The starting design is a 68-residue minibinder with two helices joined by a loop, set against a GAF domain-containing protein from Sphingomonas. The structures here are models, and every effect on binding is a prediction drawn from them rather than a measurement.

Target sequence: MGPKLKPIFHALAPLLRGEKQRQAAVDKHRDAIGKRSPALQAIVDEVAALFGTVSGVVTLIDRQTQHILACHGPELTSGPRDISFCGHTIANPKDIMCVFDAANDPRFAGNPLVLGSPNIRFYVGMPMLSPEGEALGALCAIDSHPRMKLLPEQSKRLRELALQAAEILAIERRQD

Starting binder sequence: MKSKSERKQLKKLRKNFFIQMENLEDLARMMFEEDDDLDEEERELIKSHARKTFSYLIRLRREMRELE

Predicted complex (target, then binder):
């Protein structure tokens, strides 16, 4: 009898207290879905350069769906919130989430985005907050190659860019 | 009689199991300690996450038993 295949597990993106209020804030930004904001594109281009990653992304985290609002690099499409990395990031709205190698992280090792395309290994993301203080989604950098460290200058700039992205979202949601 | 590889896998499974247990505990608190504040959509979302988390725990426990 040959060796048994070893299953690999991951964790669902957590659901937190206050989801009703968070979703109400997200609903105010639904027009951003499908809108190819040049200002957000500039943000994702810069975050990809900041970390030297293949991708930079701005996401909006709906009840069940991760929407891609802007993307540098290979085109990414919307997908389930429960397998998303940004779904984990928004659970700690004031903190950067950094995963140096997702294949070795018990939250992500069995995740479909790690086992298949885009084969995520490195993820770093910072939540974007609504004017009301609710986490809408995240600004993140993603790569198929792991990293060993996060520099303080990178963390500082990521926070600044996430604030800028949040401001762009607030300005652009006012259609009148 | 467990190999080094199997002991390493068991350690990984245990870490994931604790993560899932913490997630399920949080969902339970939301449902049962704050039920009066939940609307129907919110309750269904919590139930959906709980069902998926519980299914994962069952699979995890089965795999852990094979290695323990």

The binder's Leu13, Arg59, Leu60 and Glu63 gather around the target's Phe9, while its Leu27, Met30, Leu45, Ile46 and His49 cover the target's Leu15. Salt bridges join binder Glu34, Lys52 and Glu66 to target Arg17, Asp82 and Lys4, respectively. Each mutant below alters the binder and is compared with the incumbent, the best design so far.

What happens with tyrosine in place of Asp39 and aspartate in place of Glu41? The pair is computed to be unfavorable. Asp39, in the loop, has no steady target contact, and Glu41, on the second helix, only grazes the target's Arg63. The mutant cannot be placed with confidence, though removing one acid and shortening another may reduce attraction to that arginine.

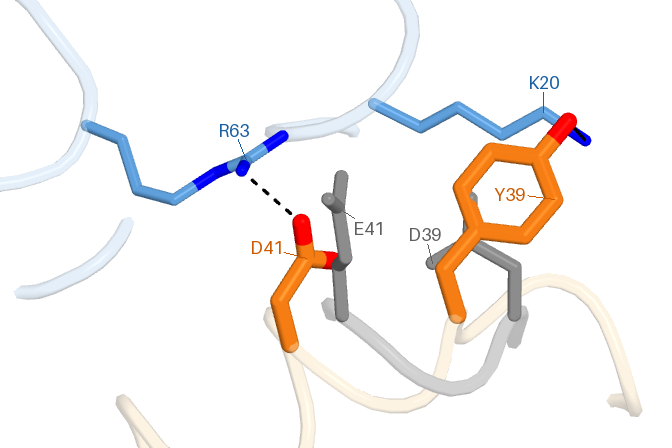
Asp41 and Tyr39 with target Lys20 and Arg63, with old side chains gray, new ones orange and target residues blue. The close-ups each come from a single predicted structure, whose polar contacts are dashed; the text goes by what most predictions agree on, which may be fewer bonds.

How does the binder fare with leucine in place of Gln20 and glutamate in place of Lys52? Binding is predicted to weaken greatly, and no reliable pose emerges. Leucine cannot make Gln20's hydrogen bond to the backbone of target His10, and glutamate puts a negative charge where Lys52 pairs with target Asp82. Either could be responsible.

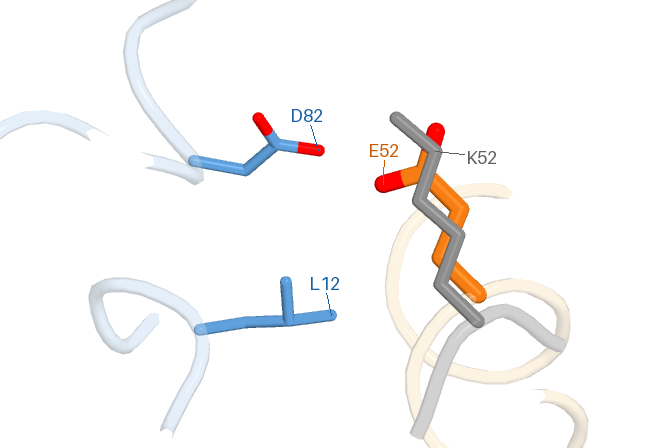
Glutamate in place of Lys52, with target Leu12 and Asp82.

What about threonine in place of Met30 and isoleucine in place of Lys52? This mutant is computed to be highly unfavorable. Its pose is uncertain, but threonine has less reach than Met30, which lies against target Leu15 and Leu16. Isoleucine might preserve Lys52's contact with target Leu12, yet cannot form the salt bridge.

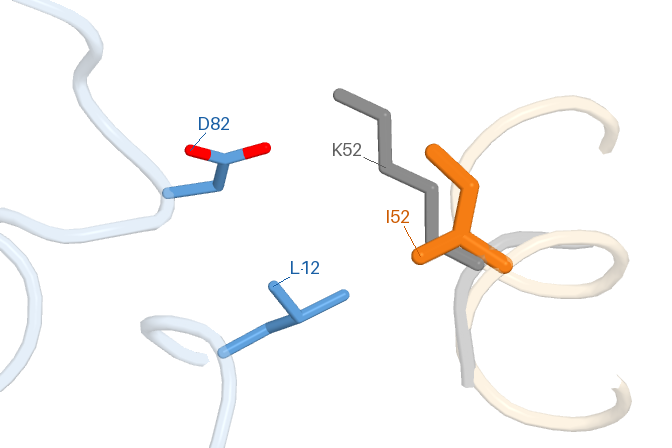
Isoleucine in place of Lys52, overlaid on the earlier pose, with target Leu12 and Asp82.

What follows from arginine in place of Leu13 and serine in place of Thr53? They are predicted to weaken binding, leaving no dependable pose. Leu13, on the first helix, rests against target Phe9, whereas Thr53 only brushes target Leu12. A charge may suit that aromatic contact poorly, although serine could contribute too.

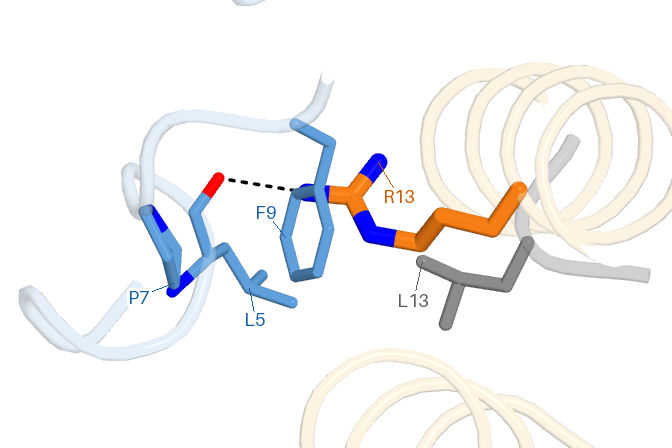
Arginine in place of Leu13, with target Leu5, Pro7 and Phe9.

And methionine in place of both Leu13 and Leu60? Predicted binding is essentially unchanged, so the starting design remains the incumbent. Both methionines keep the contact with target Phe9, suggesting that it tolerates different nonpolar shapes. New backbone hydrogen bonds, from binder Asn16 to target His10 and binder His49 to target Ala13, bring no clear advantage.

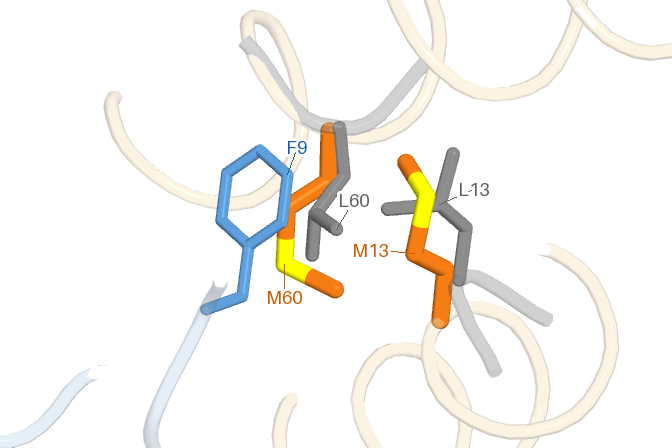
Methionine in place of Leu13 and Leu60, with target Phe9.

What do glutamine in place of Met21 and lysine in place of Ser48 do? They are predicted to strengthen binding, and this mutant becomes the incumbent. Neither original residue touches the target steadily, nor does Gln21, but Lys48 reaches from the second helix to form a salt bridge with target Asp82. That is a plausible cause, though first-helix contacts also rearrange around target Pro106.

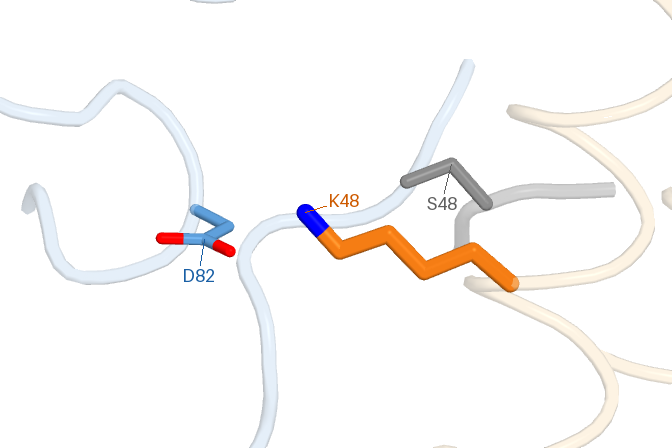
Lysine in place of Ser48, with target Asp82.

How do threonine in place of Asp39 and arginine in place of Lys48 compare? The combination is computed to be unfavorable. Arginine keeps the bridge to target Asp82, while threonine loses Asp39's faint contact with target Arg63. The loop's lost negative charge may matter, but these small contact changes do not settle it.

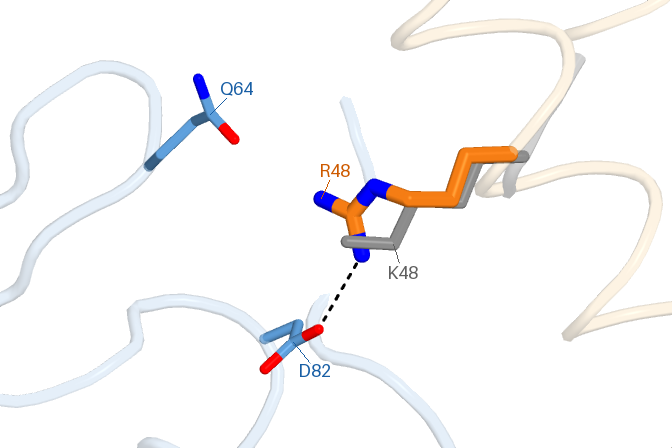
Arginine in place of Lys48, with target Gln64 and Asp82.

What comes of leucine in place of Glu41 and histidine in place of Ile46? A large weakening of binding is predicted, with no trustworthy pose. Glu41 lightly touches target Arg63 and Gln64, and Ile46 skims target Leu15. The mutant both removes an acid near an arginine and brings a polar ring toward a nonpolar patch, and either might be costly.

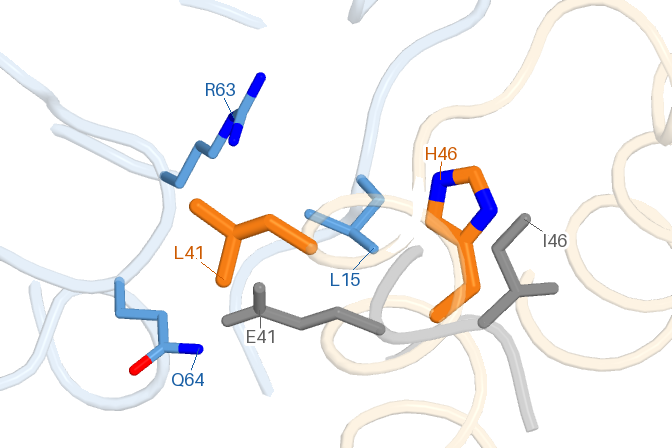
Leucine in place of Glu41 and histidine in place of Ile46, with target Leu15, Arg63 and Gln64.

What is the effect of threonine in place of Lys12 and histidine in place of Tyr56? They are computed to be unfavorable. Threonine preserves Lys12's contact with target Pro106. Tyr56, however, lies against target Phe9, His10 and Ala11 and hydrogen-bonds to the Pro106 backbone, whereas histidine makes only a bond to the His10 backbone. The binder shifts, perhaps because the smaller ring fills this space less well.

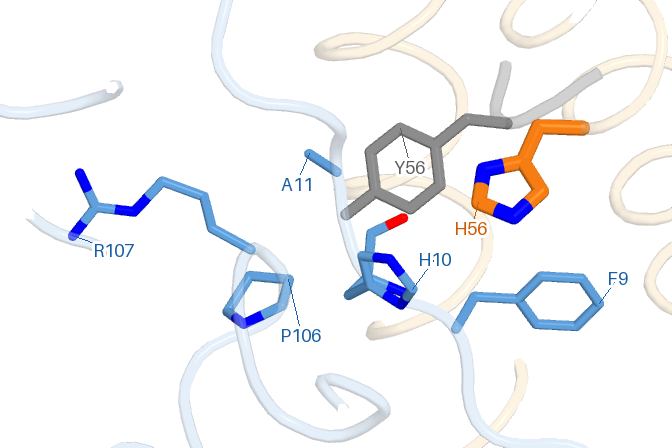
Histidine in place of Tyr56, with target Phe9, His10, Ala11, Pro106 and Arg107.

What about leucine in place of both Lys2 and Glu42? These mutations are predicted to strengthen binding greatly, and both pass into the new incumbent. Position 2 makes no steady contact either way. Position 42, early in the second helix, trades contact with target Arg63 for contact with target Glu19, where a neutral side chain plausibly fits better than an acid. Binder Ser5 and Gln9 also gain hydrogen bonds to target Lys6 and the Pro7 backbone, respectively, so the cause may be shared.

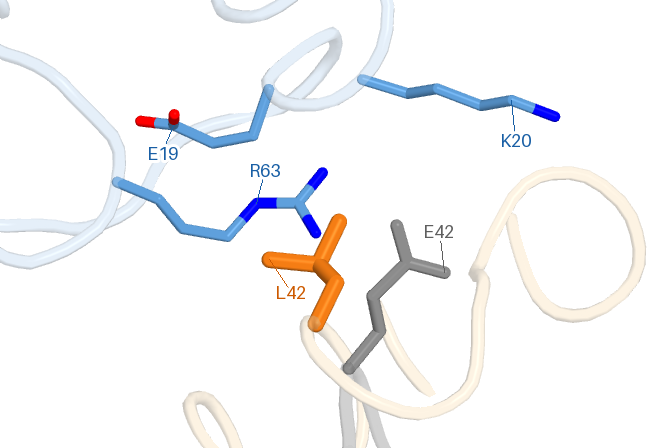
Leucine in place of Glu42, with target Glu19, Lys20 and Arg63.

How do leucine in place of Glu41 and methionine in place of Leu45 fare? Binding is predicted to weaken. Methionine retains Leu45's contacts with target Leu15, Arg63 and Gln64. Leucine still touches Arg63 but forfeits the salt bridge that Glu41 makes in the incumbent, and binder Asp39 loses its bridge to Arg63 too. Lost charge pairing is the likelier explanation.

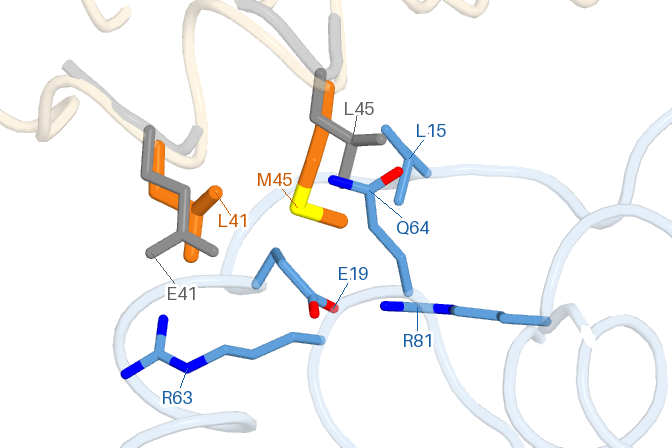
Methionine in place of Leu45 and leucine in place of Glu41, with target Leu15, Glu19, Arg63, Gln64 and Arg81.

What happens with methionine in place of Ile19 and proline in place of Asp39? The result is computed to be strongly unfavorable. Methionine sits against target Pro106 and Arg107 as isoleucine does. Proline touches target Lys20 but gives up the bridge to Arg63, and it may constrain the loop. Binder Ser5, Gln9 and Asn16 also lose hydrogen bonds to the target.

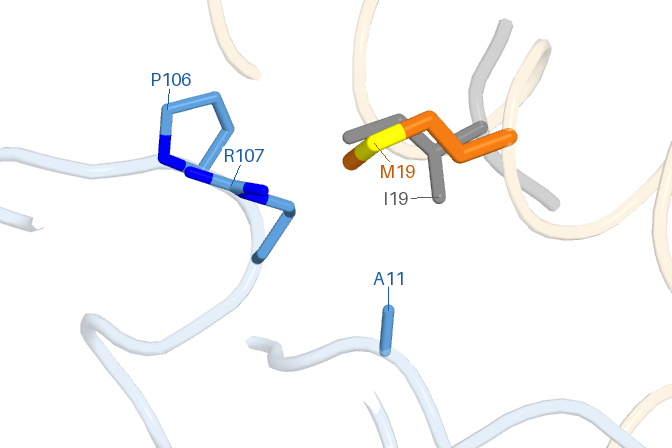
Methionine in place of Ile19, with target Ala11, Pro106 and Arg107.

And aspartate in place of Glu41 with lysine in place of Leu45? Together they are predicted to weaken binding sharply, and the pose becomes uncertain. Aspartate keeps the charge but may fall short of target Arg63. Lysine introduces a positive charge where Leu45 nestles against target Leu15, Arg63 and Gln64, probably a poor match for both the leucine and the arginine.

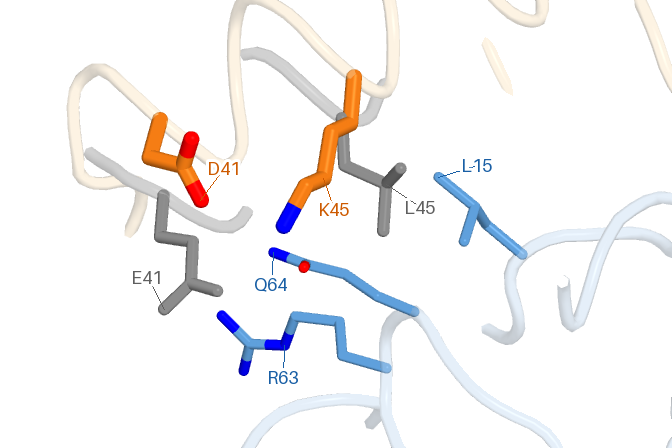
Lysine in place of Leu45 and aspartate in place of Glu41, with target Leu15, Arg63 and Gln64.

What do asparagine in place of Arg59 and aspartate in place of Glu66 change? The computed effect is about neutral, and the incumbent stays. Asparagine still meets target Phe9, while the shorter aspartate loses Glu66's salt bridge to target Lys4. That bridge, at the end of the second helix, seems to contribute little.

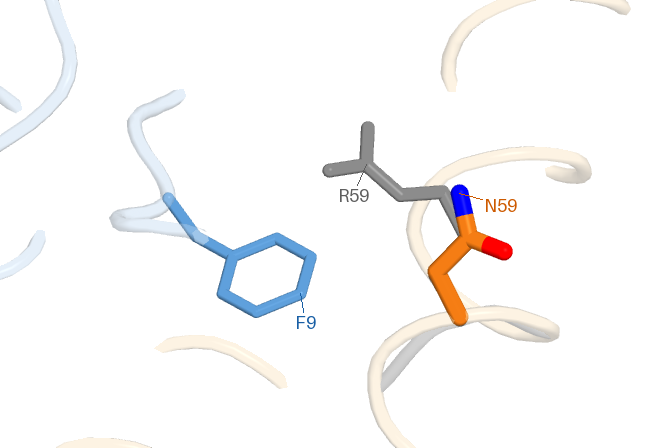
Asparagine in place of Arg59, with target Phe9.

What follows from glutamate in place of Arg14 and valine in place of Leu60? The pair is computed to be favorable and is carried into the new incumbent. Position 14 has no steady contact before or after, and valine keeps the contact with target Phe9. Binder Lys12 gains a hydrogen bond to target Asn104, while Ser5 and Gln9 lose theirs. These exchanges do not clearly explain the gain.

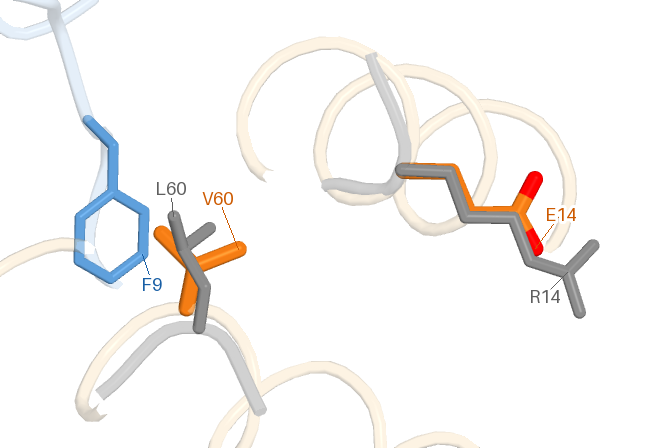
Valine in place of Leu60 and glutamate in place of Arg14, with target Phe9.

How does the design respond to glutamate in place of Met30 and arginine in place of His49? They are predicted to weaken binding. Glutamate abandons target Leu15 and Leu16 for Arg17 and the Gly18 backbone. Arginine keeps His49's contacts with target Leu12 and Leu15 and adds Asp82 and the Ala13 backbone, but approaches the like-charged Arg81. The binder shifts, and lost nonpolar contact or repulsion may outweigh the additions.

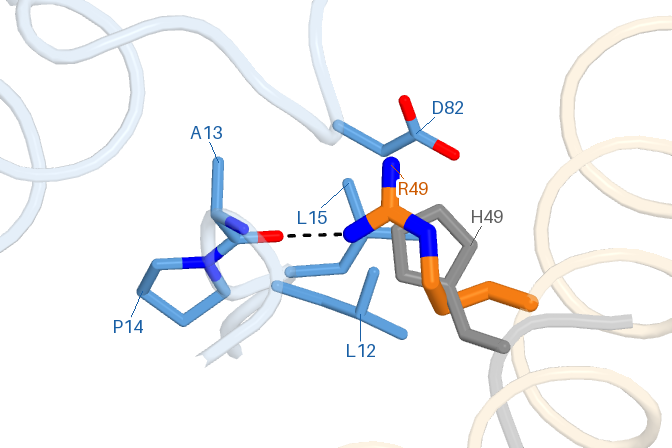
Arginine in place of His49, with target Leu12, Ala13, Pro14, Leu15 and Asp82.

What about glutamate in place of both Leu24 and Met30? This is computed to be very unfavorable, with no convincing pose. Met30's nonpolar side chain is again removed from target Leu15 and Leu16. Leu24 has no steady target contact, so a charge there might instead disturb the binder's own fold.

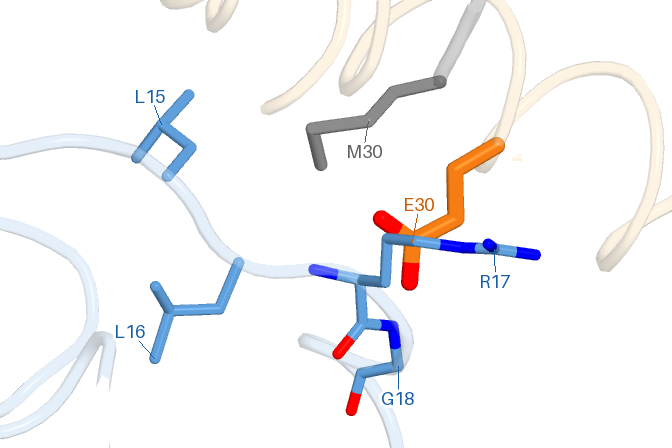
Glutamate in place of Met30, overlaid on the earlier pose, with target Leu15, Leu16, Arg17 and Gly18.

What comes of arginine in place of His49 and isoleucine in place of Met64? Binding is predicted to weaken severely, and the mutant has no secure placement. Met64 makes no steady target contact, whereas His49 lies against target Leu12 and Leu15. Both mutants carrying Arg49 do poorly, which casts suspicion on it without isolating its effect.

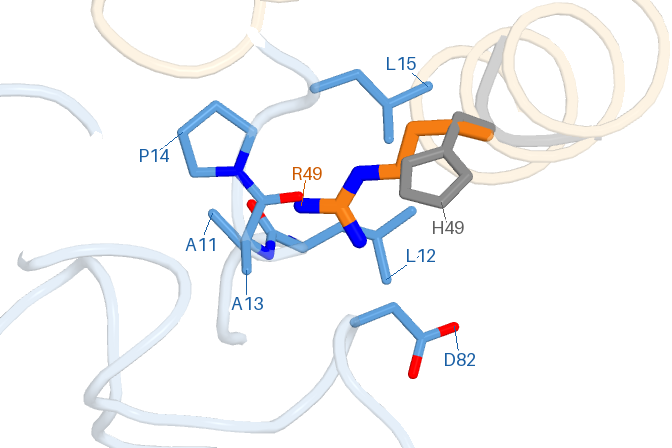
Arginine in place of His49, overlaid on the earlier pose, with target Ala11, Leu12, Ala13, Pro14, Leu15 and Asp82.

The best design overall carries Leu2, Glu14, Gln21, Leu42, Lys48 and Val60. It is predicted to bind far more strongly than the start, with a confidently modeled interface.

Final binder sequence: MLSKSERKQLKKLEKNFFIQQENLEDLARMMFEEDDDLDEELRELIKKHARKTFSYLIRVRREMRELE

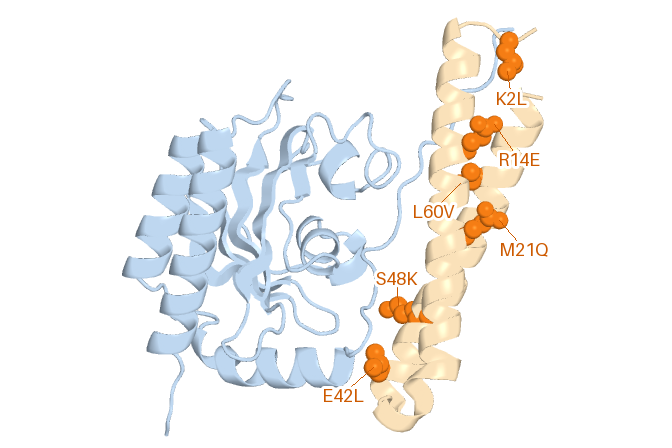
The final complex, with the target pale blue, the binder pale orange and side chains that differ from the start as orange spheres.

Although the mutations come in pairs, the predictions point to consistent preferences. They favor nonpolar binder residues at 13 and 60 against target Phe9, and at 27, 30 and 45 around target Leu15, with histidine at 49 and tyrosine at 56 beside target Leu12. Binder Asn16 and Gln20 supply hydrogen bonds to the target's His10 backbone.

Among charged contacts, the predictions favor Asp39 and Glu41 facing target Arg63, a neutral Leu42 beside target Glu19, and Lys52 paired with target Asp82. Lys48 also arrives with a computed gain, though its bridge is not evident in the final model. The changes to avoid, on this evidence, are new charges at binder positions 13, 30, 45 or 49, a smaller ring at 56, and the loss of the charges that meet target Arg63 and Asp82.